# Design review: a nanobody against the histidine kinase BarA

The starting design is a nanobody (VHH) that sits against a helix and a nearby loop of the signal transduction histidine-protein kinase BarA, from candidate phyla bacteria.

Target sequence: MKVLYIDDSPLQIKLMGIFLKNNPKLELVPAQSGKEGIYKAQNEPTDIILLDMEMPEMDGEAVLKALKQSHLTSDIPVIMFTSSDEPGLEEKLVNLGAAAFLKKPHGIQALNNTITMVIDRAN

Starting nanobody, numbered sequentially and not by an antibody scheme: QVQLVESGGGLVQAGGSLRLSCAASGFTSPILIAYWYRQAPGKEREWVAAILIEDGLTEYADSVKGRFTISRDNAKNTVYLQMNSLKPEDTAVYYCYVVADSGYWGQGTQVTVSA

Modelled complex:
Amino acid sequence: MKVLYIDDSPLQIKLMGIFLKNNPKLELVPAQSGKEGIYKAQNEPTDIILLDMEMPEMDGEAVLKALKQSHLTSDIPVIMFTSSDEPGLEEKLVNLGAAAFLKKPHGIQALNNTITMVIDRAN
Amino acid sequence: QVQLVESGGGLVQAGGSLRLSCAASGFTSPILIAYWYRQAPGKEREWVAAILIEDGLTEYADSVKGRFTISRDNAKNTVYLQMNSLKPEDTAVYYCYVVADSGYWGQGTQVTVSA
């Protein structure tokens, strides 16, 4: 199962690799910008997207909108995975089509369970 | 039994330096990543710096980049924040936050930078 992780932070991408290393059913596919993430989602098989909110040039809200507006990617479930404390953010992102919202940092067990739940709902 | 003890805060003049320490004890799982956060009076707590413990990869908030350095001493299970060229805007309570099997906050240490 391919997990596309869109986050401009090399540190966060490496940390995600550490959290997922003991789950051989998951393959991490990194993208370090919103544009790269959208390109990969449109051009490679992707089962689920993990999306950070805070990125330069194209933030996570803009990426989520673009993914949900395109017929190539609108059916891919998106988990927002962010450290943002903005009030009302979770409700806003769910209304824009996010499948779930997780706050950074989370342990691997919470992430695995959330991925499983979201995949089960999509099917 | 898990403890995070911050130290090194105090009063310093603008342009000065301070070094904060965060000593971790009682952990049964390895610490994966450590952060420094700060909270100024009347503001939300904000991220300052992060270090991935395994390889020392660091990231900084734009407001402190070039002035602050996060580091660790894995033998002492301790994380540091070296703060140089301090400004009055850096006045805040500084918090250590670490992630191991869970996330843990320190109690905070006050840094006050006078003009």

CDR2 makes most of the contact. Its L52 lies across L11, K14, L15 and I18 of the target helix, D55 forms a salt bridge with K14, and L57 rests on L11. Binder E59 hydrogen-bonds to target S9 and the backbone of L11. From CDR1, I33 meets target L15, while Y35 joins Y97 of CDR3 against P105 in the target loop.

Every gain, loss and tie below, like every structure, is a computational estimate and not a measurement.

## Trial 1: Position 59

Mutating E to Y at position 59 leaves the design about level with the start by the score. The hydrogen bonds to target S9 and L11 disappear, and the nanobody takes a different pose, with the tyrosine against target S83 and P105. The tie therefore says little about tyrosine at the original site. The starting design remains the current lead.

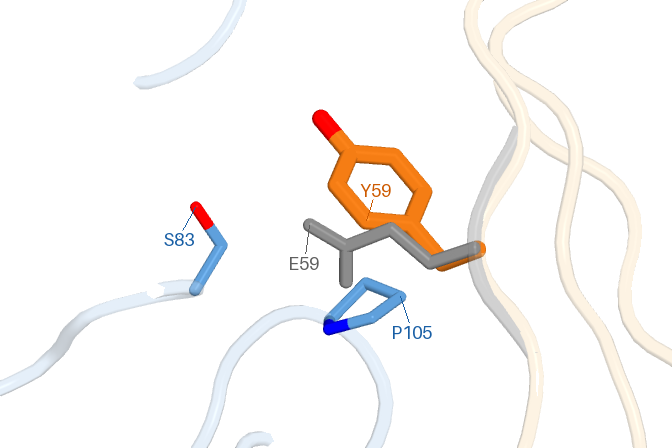
E to Y at position 59, with the old binder laid onto the new pose, the old side chain in gray, the new in orange, and target S83 and P105 in blue. The close-ups each come from a single predicted structure, whose polar contacts are dashed; the discussion ignores those that don't recur across predictions.

## Trial 2: Position 35

With Y to D at position 35, the design is far inferior by the score. The tyrosine lay against target P105, whereas the variant cannot be placed reliably on the target. A short, charged side chain is probably a poor substitute for a ring against proline.

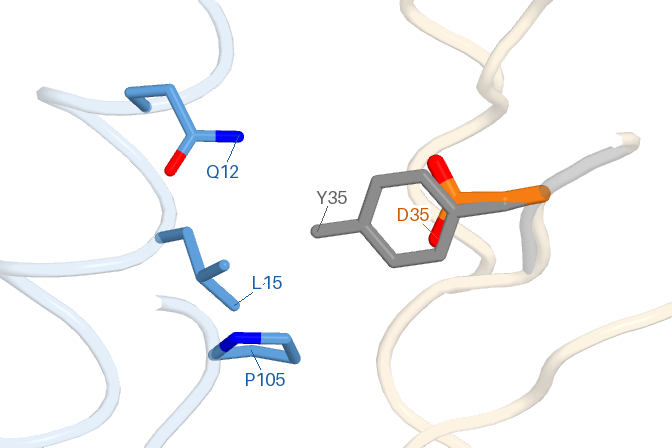
Y to D at position 35, with the variant laid onto the earlier pose beside target Q12, L15 and P105.

## Trial 3: Position 52

The mutation L to V at position 52 is far inferior to the current lead. Leucine spanned target L11, K14, L15 and I18, and with valine no dependable pose emerges. Valine is also hydrophobic, but it is shorter and may not reach across this face of the helix.

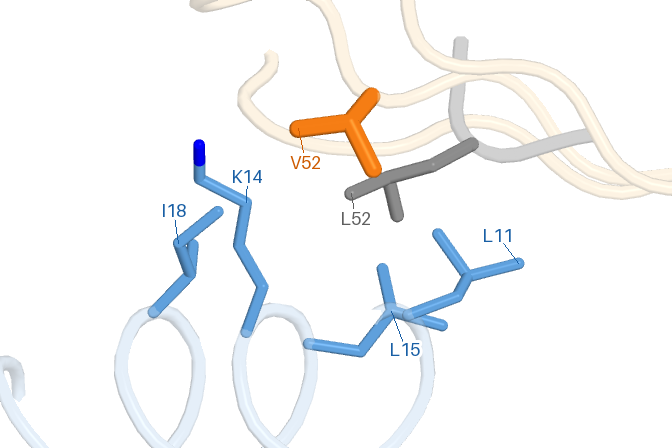
L to V at position 52, with target L11, K14, L15 and I18.

## Trial 4: Positions 52 and 55

Combining L to M at position 52 with D to N at position 55 gives a far inferior design. Its placement on the target is uncertain. Methionine is more flexible than the leucine that covered the helix, and asparagine lacks the charge for a salt bridge with target K14. Either change could be responsible.

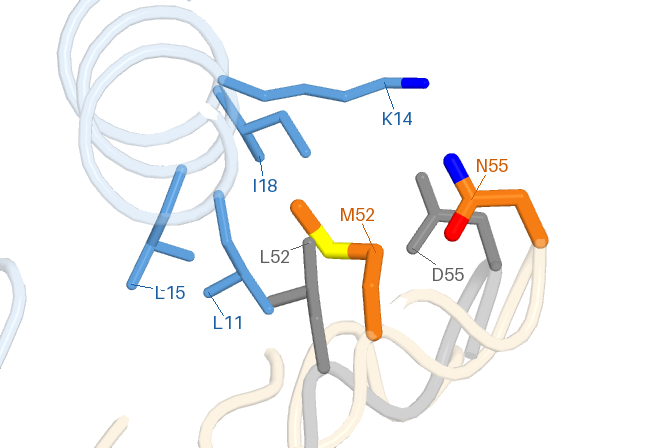
L to M at position 52 and D to N at position 55, with target L11, K14, L15 and I18.

## Trial 5: Position 57

Changing L to M at position 57 is superior by the score, and the variant becomes the current lead. Leucine met only target L11, while methionine also reaches P10, so its longer chain seems to suit the start of the helix. Elsewhere, binder Y35 gains a hydrogen bond to target Q12, and binder V99 settles against F19 and G107. Binder D55 loses its packing against K14 but keeps the salt bridge.

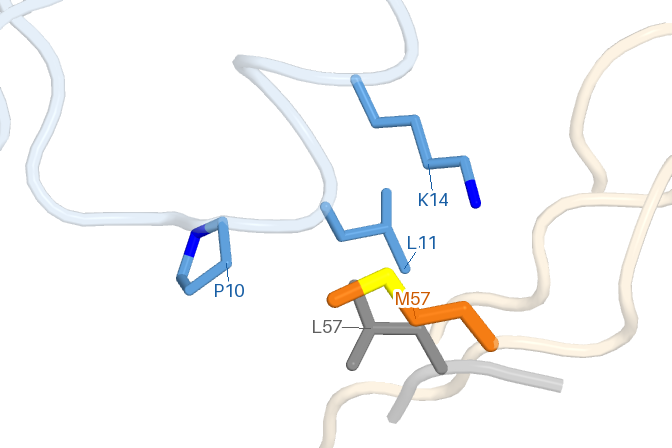
L to M at position 57, with target P10, L11 and K14.

## Trial 6: Positions 32 and 100

Together, L to I at position 32 and A to T at position 100 are superior to the current lead, and both are carried forward. Isoleucine keeps the leucine's contacts with target I18 and F19 but drops I108, which residue 100 only grazes before and after. Binder E44 gains a hydrogen bond to the backbone of target D85, and the backbone of binder D101 bonds to that of I108, although V99 leaves target G107. The new bonds may explain the gain, but neither mutation can be credited alone.

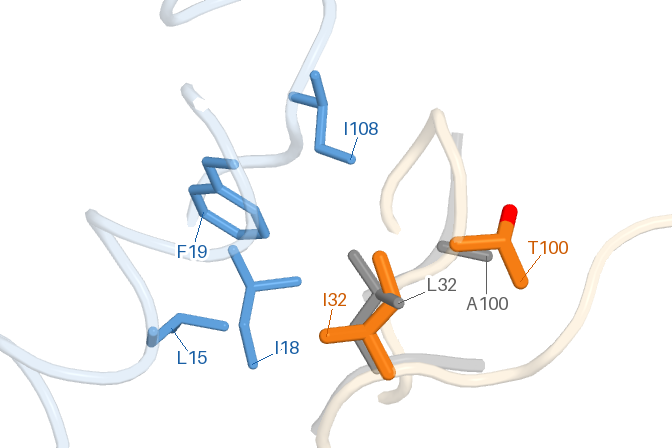
L to I at position 32 and A to T at position 100, with target L15, I18, F19 and I108.

## Trial 7: Position 101

The variant with D to T at position 101 is inferior by the score. The aspartate's backbone was hydrogen-bonded to the backbone of target I108 and Q109, while threonine merely brushes Q109. Since the lost bonds belong to the main chain, the side chain probably acts by shaping CDR3.

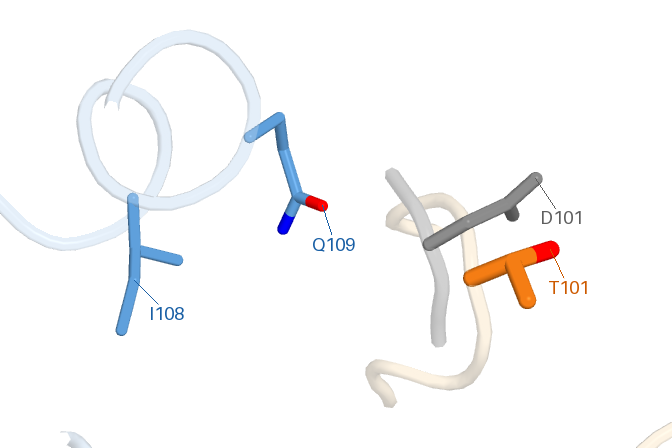
D to T at position 101, with target I108 and Q109.

## Trial 8: Position 35

Mutating Y to L at position 35 makes the design far inferior. In the current lead the tyrosine touches target Q12 and L15 only lightly, and leucine holds no consistent contact. Binder L52 also shifts, gaining target L11 and losing I18. The tyrosine may help seat the nanobody in a way that hydrophobicity alone cannot.

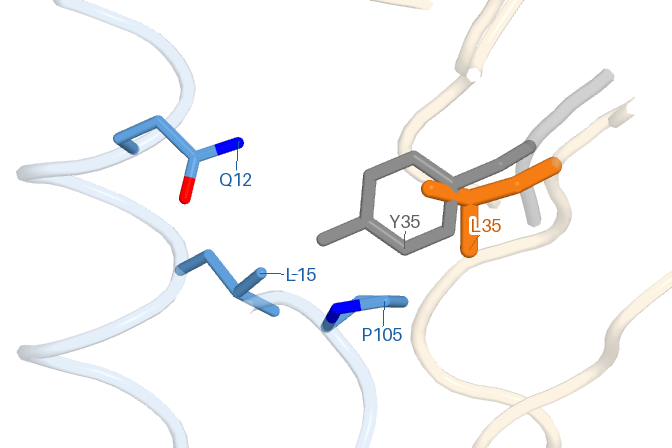
Y to L at position 35, with target Q12, L15 and P105.

## Trial 9: Position 100

With T to D at position 100, the design is superior by the score and takes over as the current lead. Both residues only skim target I108, so the contacts do not explain the gain. An effect on loop shape or electrostatics is possible.

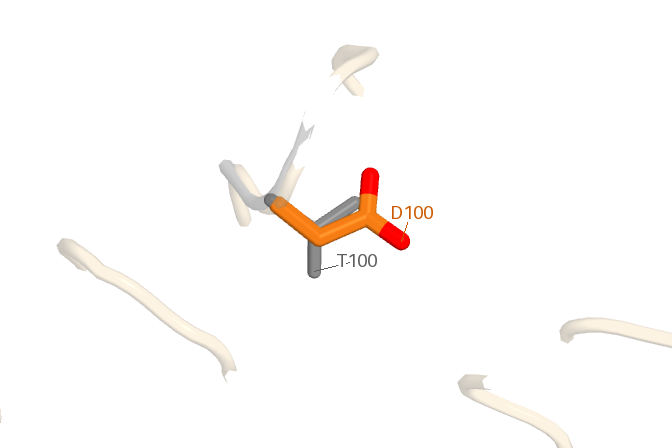
T to D at position 100, with no target residue close enough to be drawn.

## Trial 10: Positions 54 and 97

The pairing of E to M at position 54 with Y to T at position 97 is inferior to the current lead. Residue 54 gives up a marginal contact with target I18. The tyrosine lay against target P105 and H106, whereas threonine hardly reaches P105, and binder S102 loses a hydrogen bond to Q109. Losing the ring looks the likelier cause, though neither mutation is tested separately.

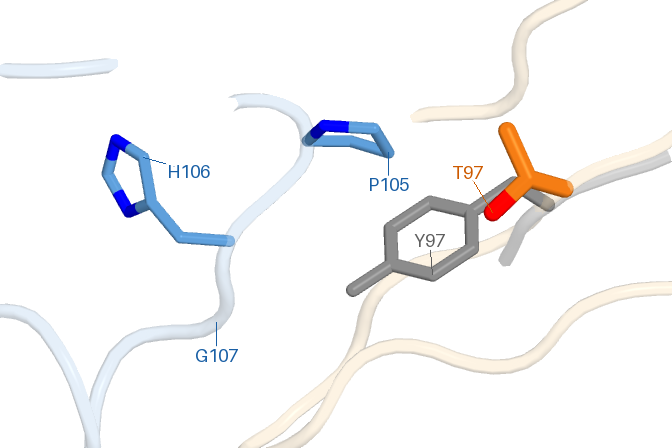
Y to T at position 97, with target P105, H106 and G107.

## Trial 11: Position 101

Changing D to M at position 101 is far inferior by the score. The backbone bonds to target I108 and Q109 give way to a faint touch on Q109. Binder I32 also loses I108, which it contacts in the current lead, and the hydrogen bonds from binder E44 to D85 and from binder S102 to Q109 go too. As with threonine, removing this aspartate appears to disturb how CDR3 meets the target.

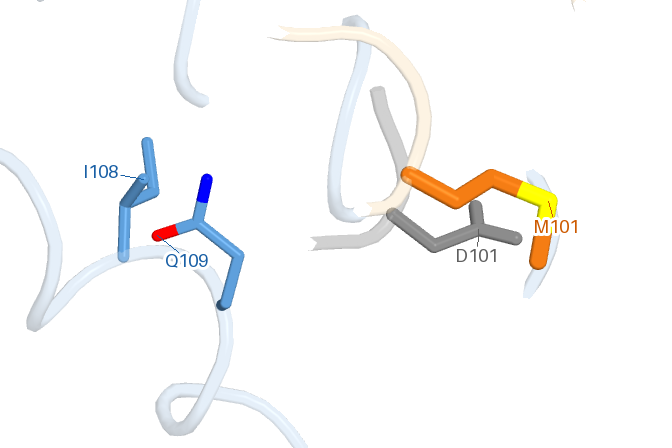
D to M at position 101, with target I108 and Q109.

## Trial 12: Position 100

The mutation D to G at position 100 yields a far inferior design. The light touch on target I108 vanishes, binder I32 and V99 come away from I108 and F19 respectively, and binder E44 loses its bond to D85. Glycine may leave the loop too flexible to hold its neighbours in place.

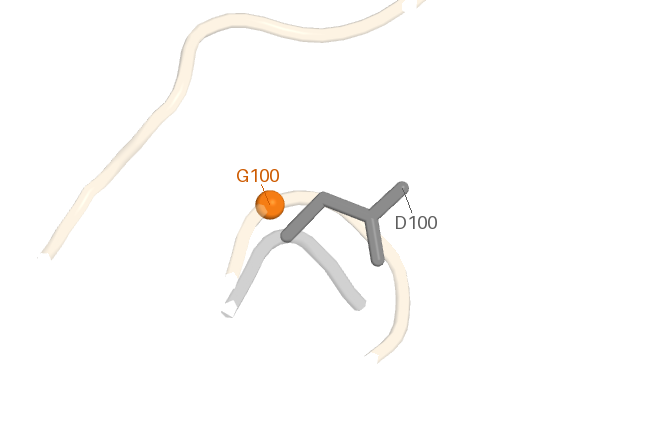
D to G at position 100, with no target residue near enough to show.

## Trial 13: Position 35

With Y to A at position 35, the variant is far inferior to the current lead. Here the tyrosine hydrogen-bonds to target Q12, while alanine makes no lasting contact, and binder S102 loses its bond to Q109. Aspartate, leucine and alanine all fare badly, which suggests that the site needs the tyrosine's reach, ring or hydroxyl.

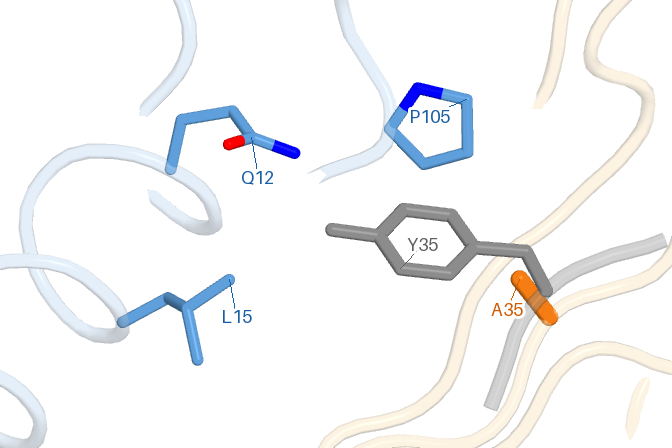
Y to A at position 35, with target Q12, L15 and P105.

## Trial 14: Position 100

Mutating D to M at position 100 is far inferior by the score. Methionine does not keep even the aspartate's slight contact with target I108. Binder I32 loses I108, E44 loses its bond to target D85, and A50 parts from target L11. Such scattered losses suggest that this position influences how the whole nanobody sits.

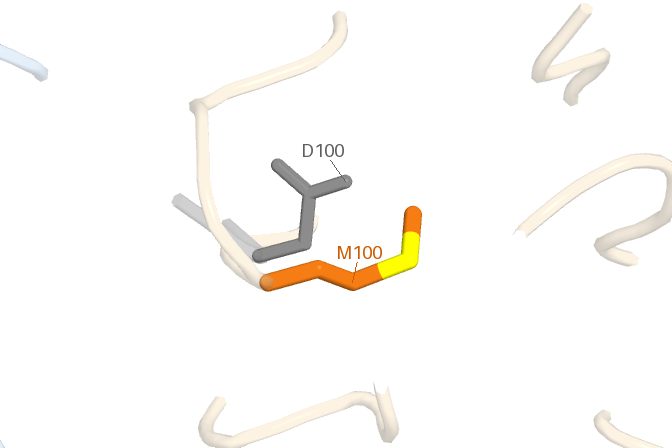
D to M at position 100, with no target residue within drawing range.

## Trial 15: Position 59

The design carrying E to T at position 59 is far inferior. Threonine still rests on target L11 but makes neither of the glutamate's hydrogen bonds, to S9 and the L11 backbone. Binder A50 also loses L11, and binder S102 its bond to Q109. Backbone NH groups at the start of a helix are good partners for a carboxylate, and threonine is neutral and probably too short to reach them.

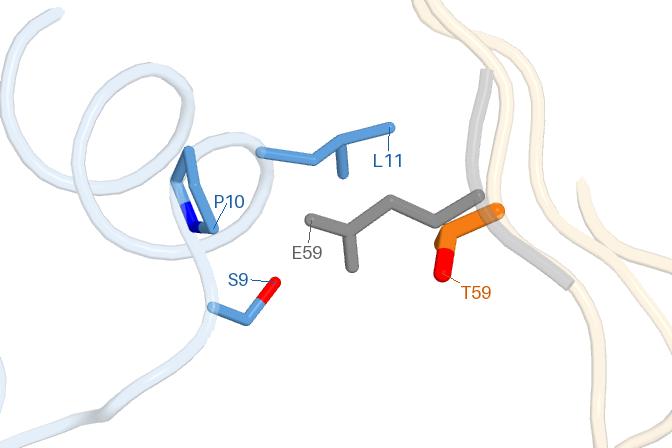
E to T at position 59, with target S9, P10 and L11.

## Trial 16: Position 100

Changing D to R at position 100 is inferior by the score. Arginine grazes target I108 as aspartate did, but binder I32 loses its hold on that residue. Reversing the charge costs less than glycine or methionine does, so charge alone is unlikely to explain the preference for aspartate.

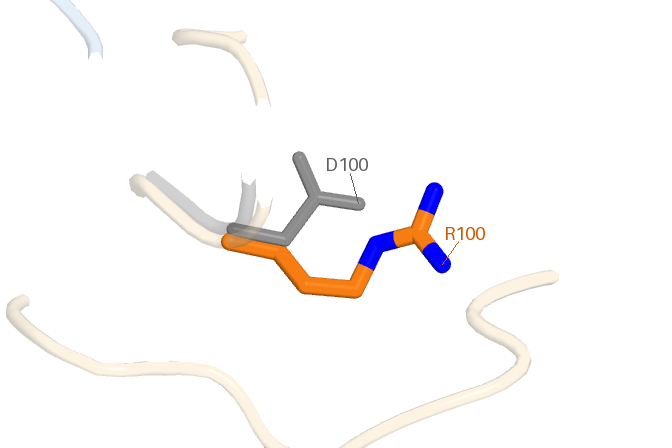
D to R at position 100, with no target residue close enough to appear.

## Trial 17: Positions 55 and 97

Combining D to T at position 55 with Y to W at position 97 is far inferior to the current lead. The salt bridge to target K14 is lost, and tryptophan keeps P105 but trades H106 for L15 and Q109. The pose shifts: binder W105 picks up target H106, I32 leaves target F19 and I108, and E44 loses its bond to target D85. The missing charge, the bulkier ring or both could drive the shift.

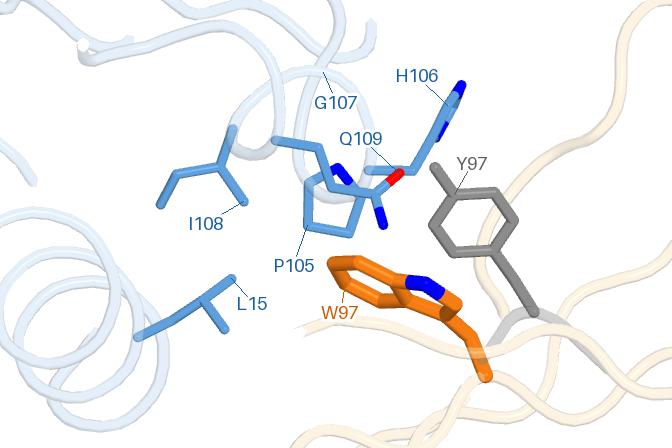
Y to W at position 97, with target L15, P105, H106, G107, I108 and Q109.

## The final design and what the target wants

The best design is the one from trial 9. It carries L to I at position 32, L to M at position 57 and A to D at position 100, the last by way of threonine. It is far superior to the start by the score, and its interface is predicted with confidence.

Final sequence: QVQLVESGGGLVQAGGSLRLSCAASGFTSPIIIAYWYRQAPGKEREWVAAILIEDGMTEYADSVKGRFTISRDNAKNTVYLQMNSLKPEDTAVYYCYVVDDSGYWGQGTQVTVSA

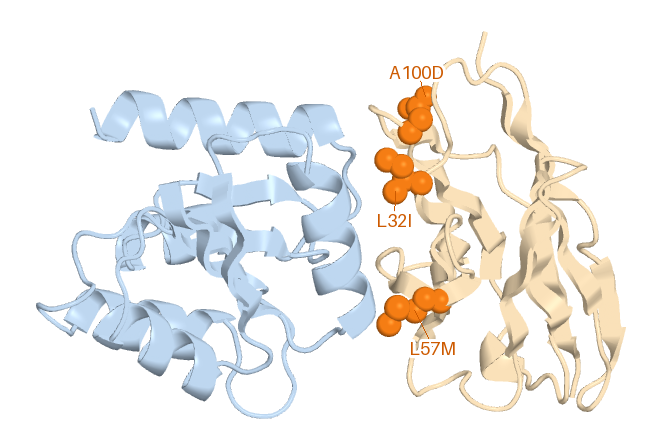
The final complex, with the target in pale blue, the binder in pale orange and the side chains that differ from the start as orange spheres.

The predictions favor hydrophobic cover for the target helix at P10, L11, L15, I18 and F19, supplied by binder I32, I33, A50, L52, M57 and V99. Reach appears to matter, since methionine is preferred to leucine at 57 and leucine to valine at 52.

Around that patch, they favor polar partners: binder E59 for target S9 and the L11 backbone, and binder Y35 for Q12. Binder D55 pairs with K14, while the binder's aromatic Y37, Y97 and W105 gather on target P105. The case for D55 and Y97 is less certain, because each is changed only alongside another mutation.

In CDR3, the predictions favor aspartate at both 100 and 101. D101 bonds through its backbone to target I108 and Q109, and D100 matters despite scarcely meeting the target. They argue against smaller residues at 35, threonine at 59, threonine or methionine at 101, and glycine, methionine or, less severely, arginine at 100.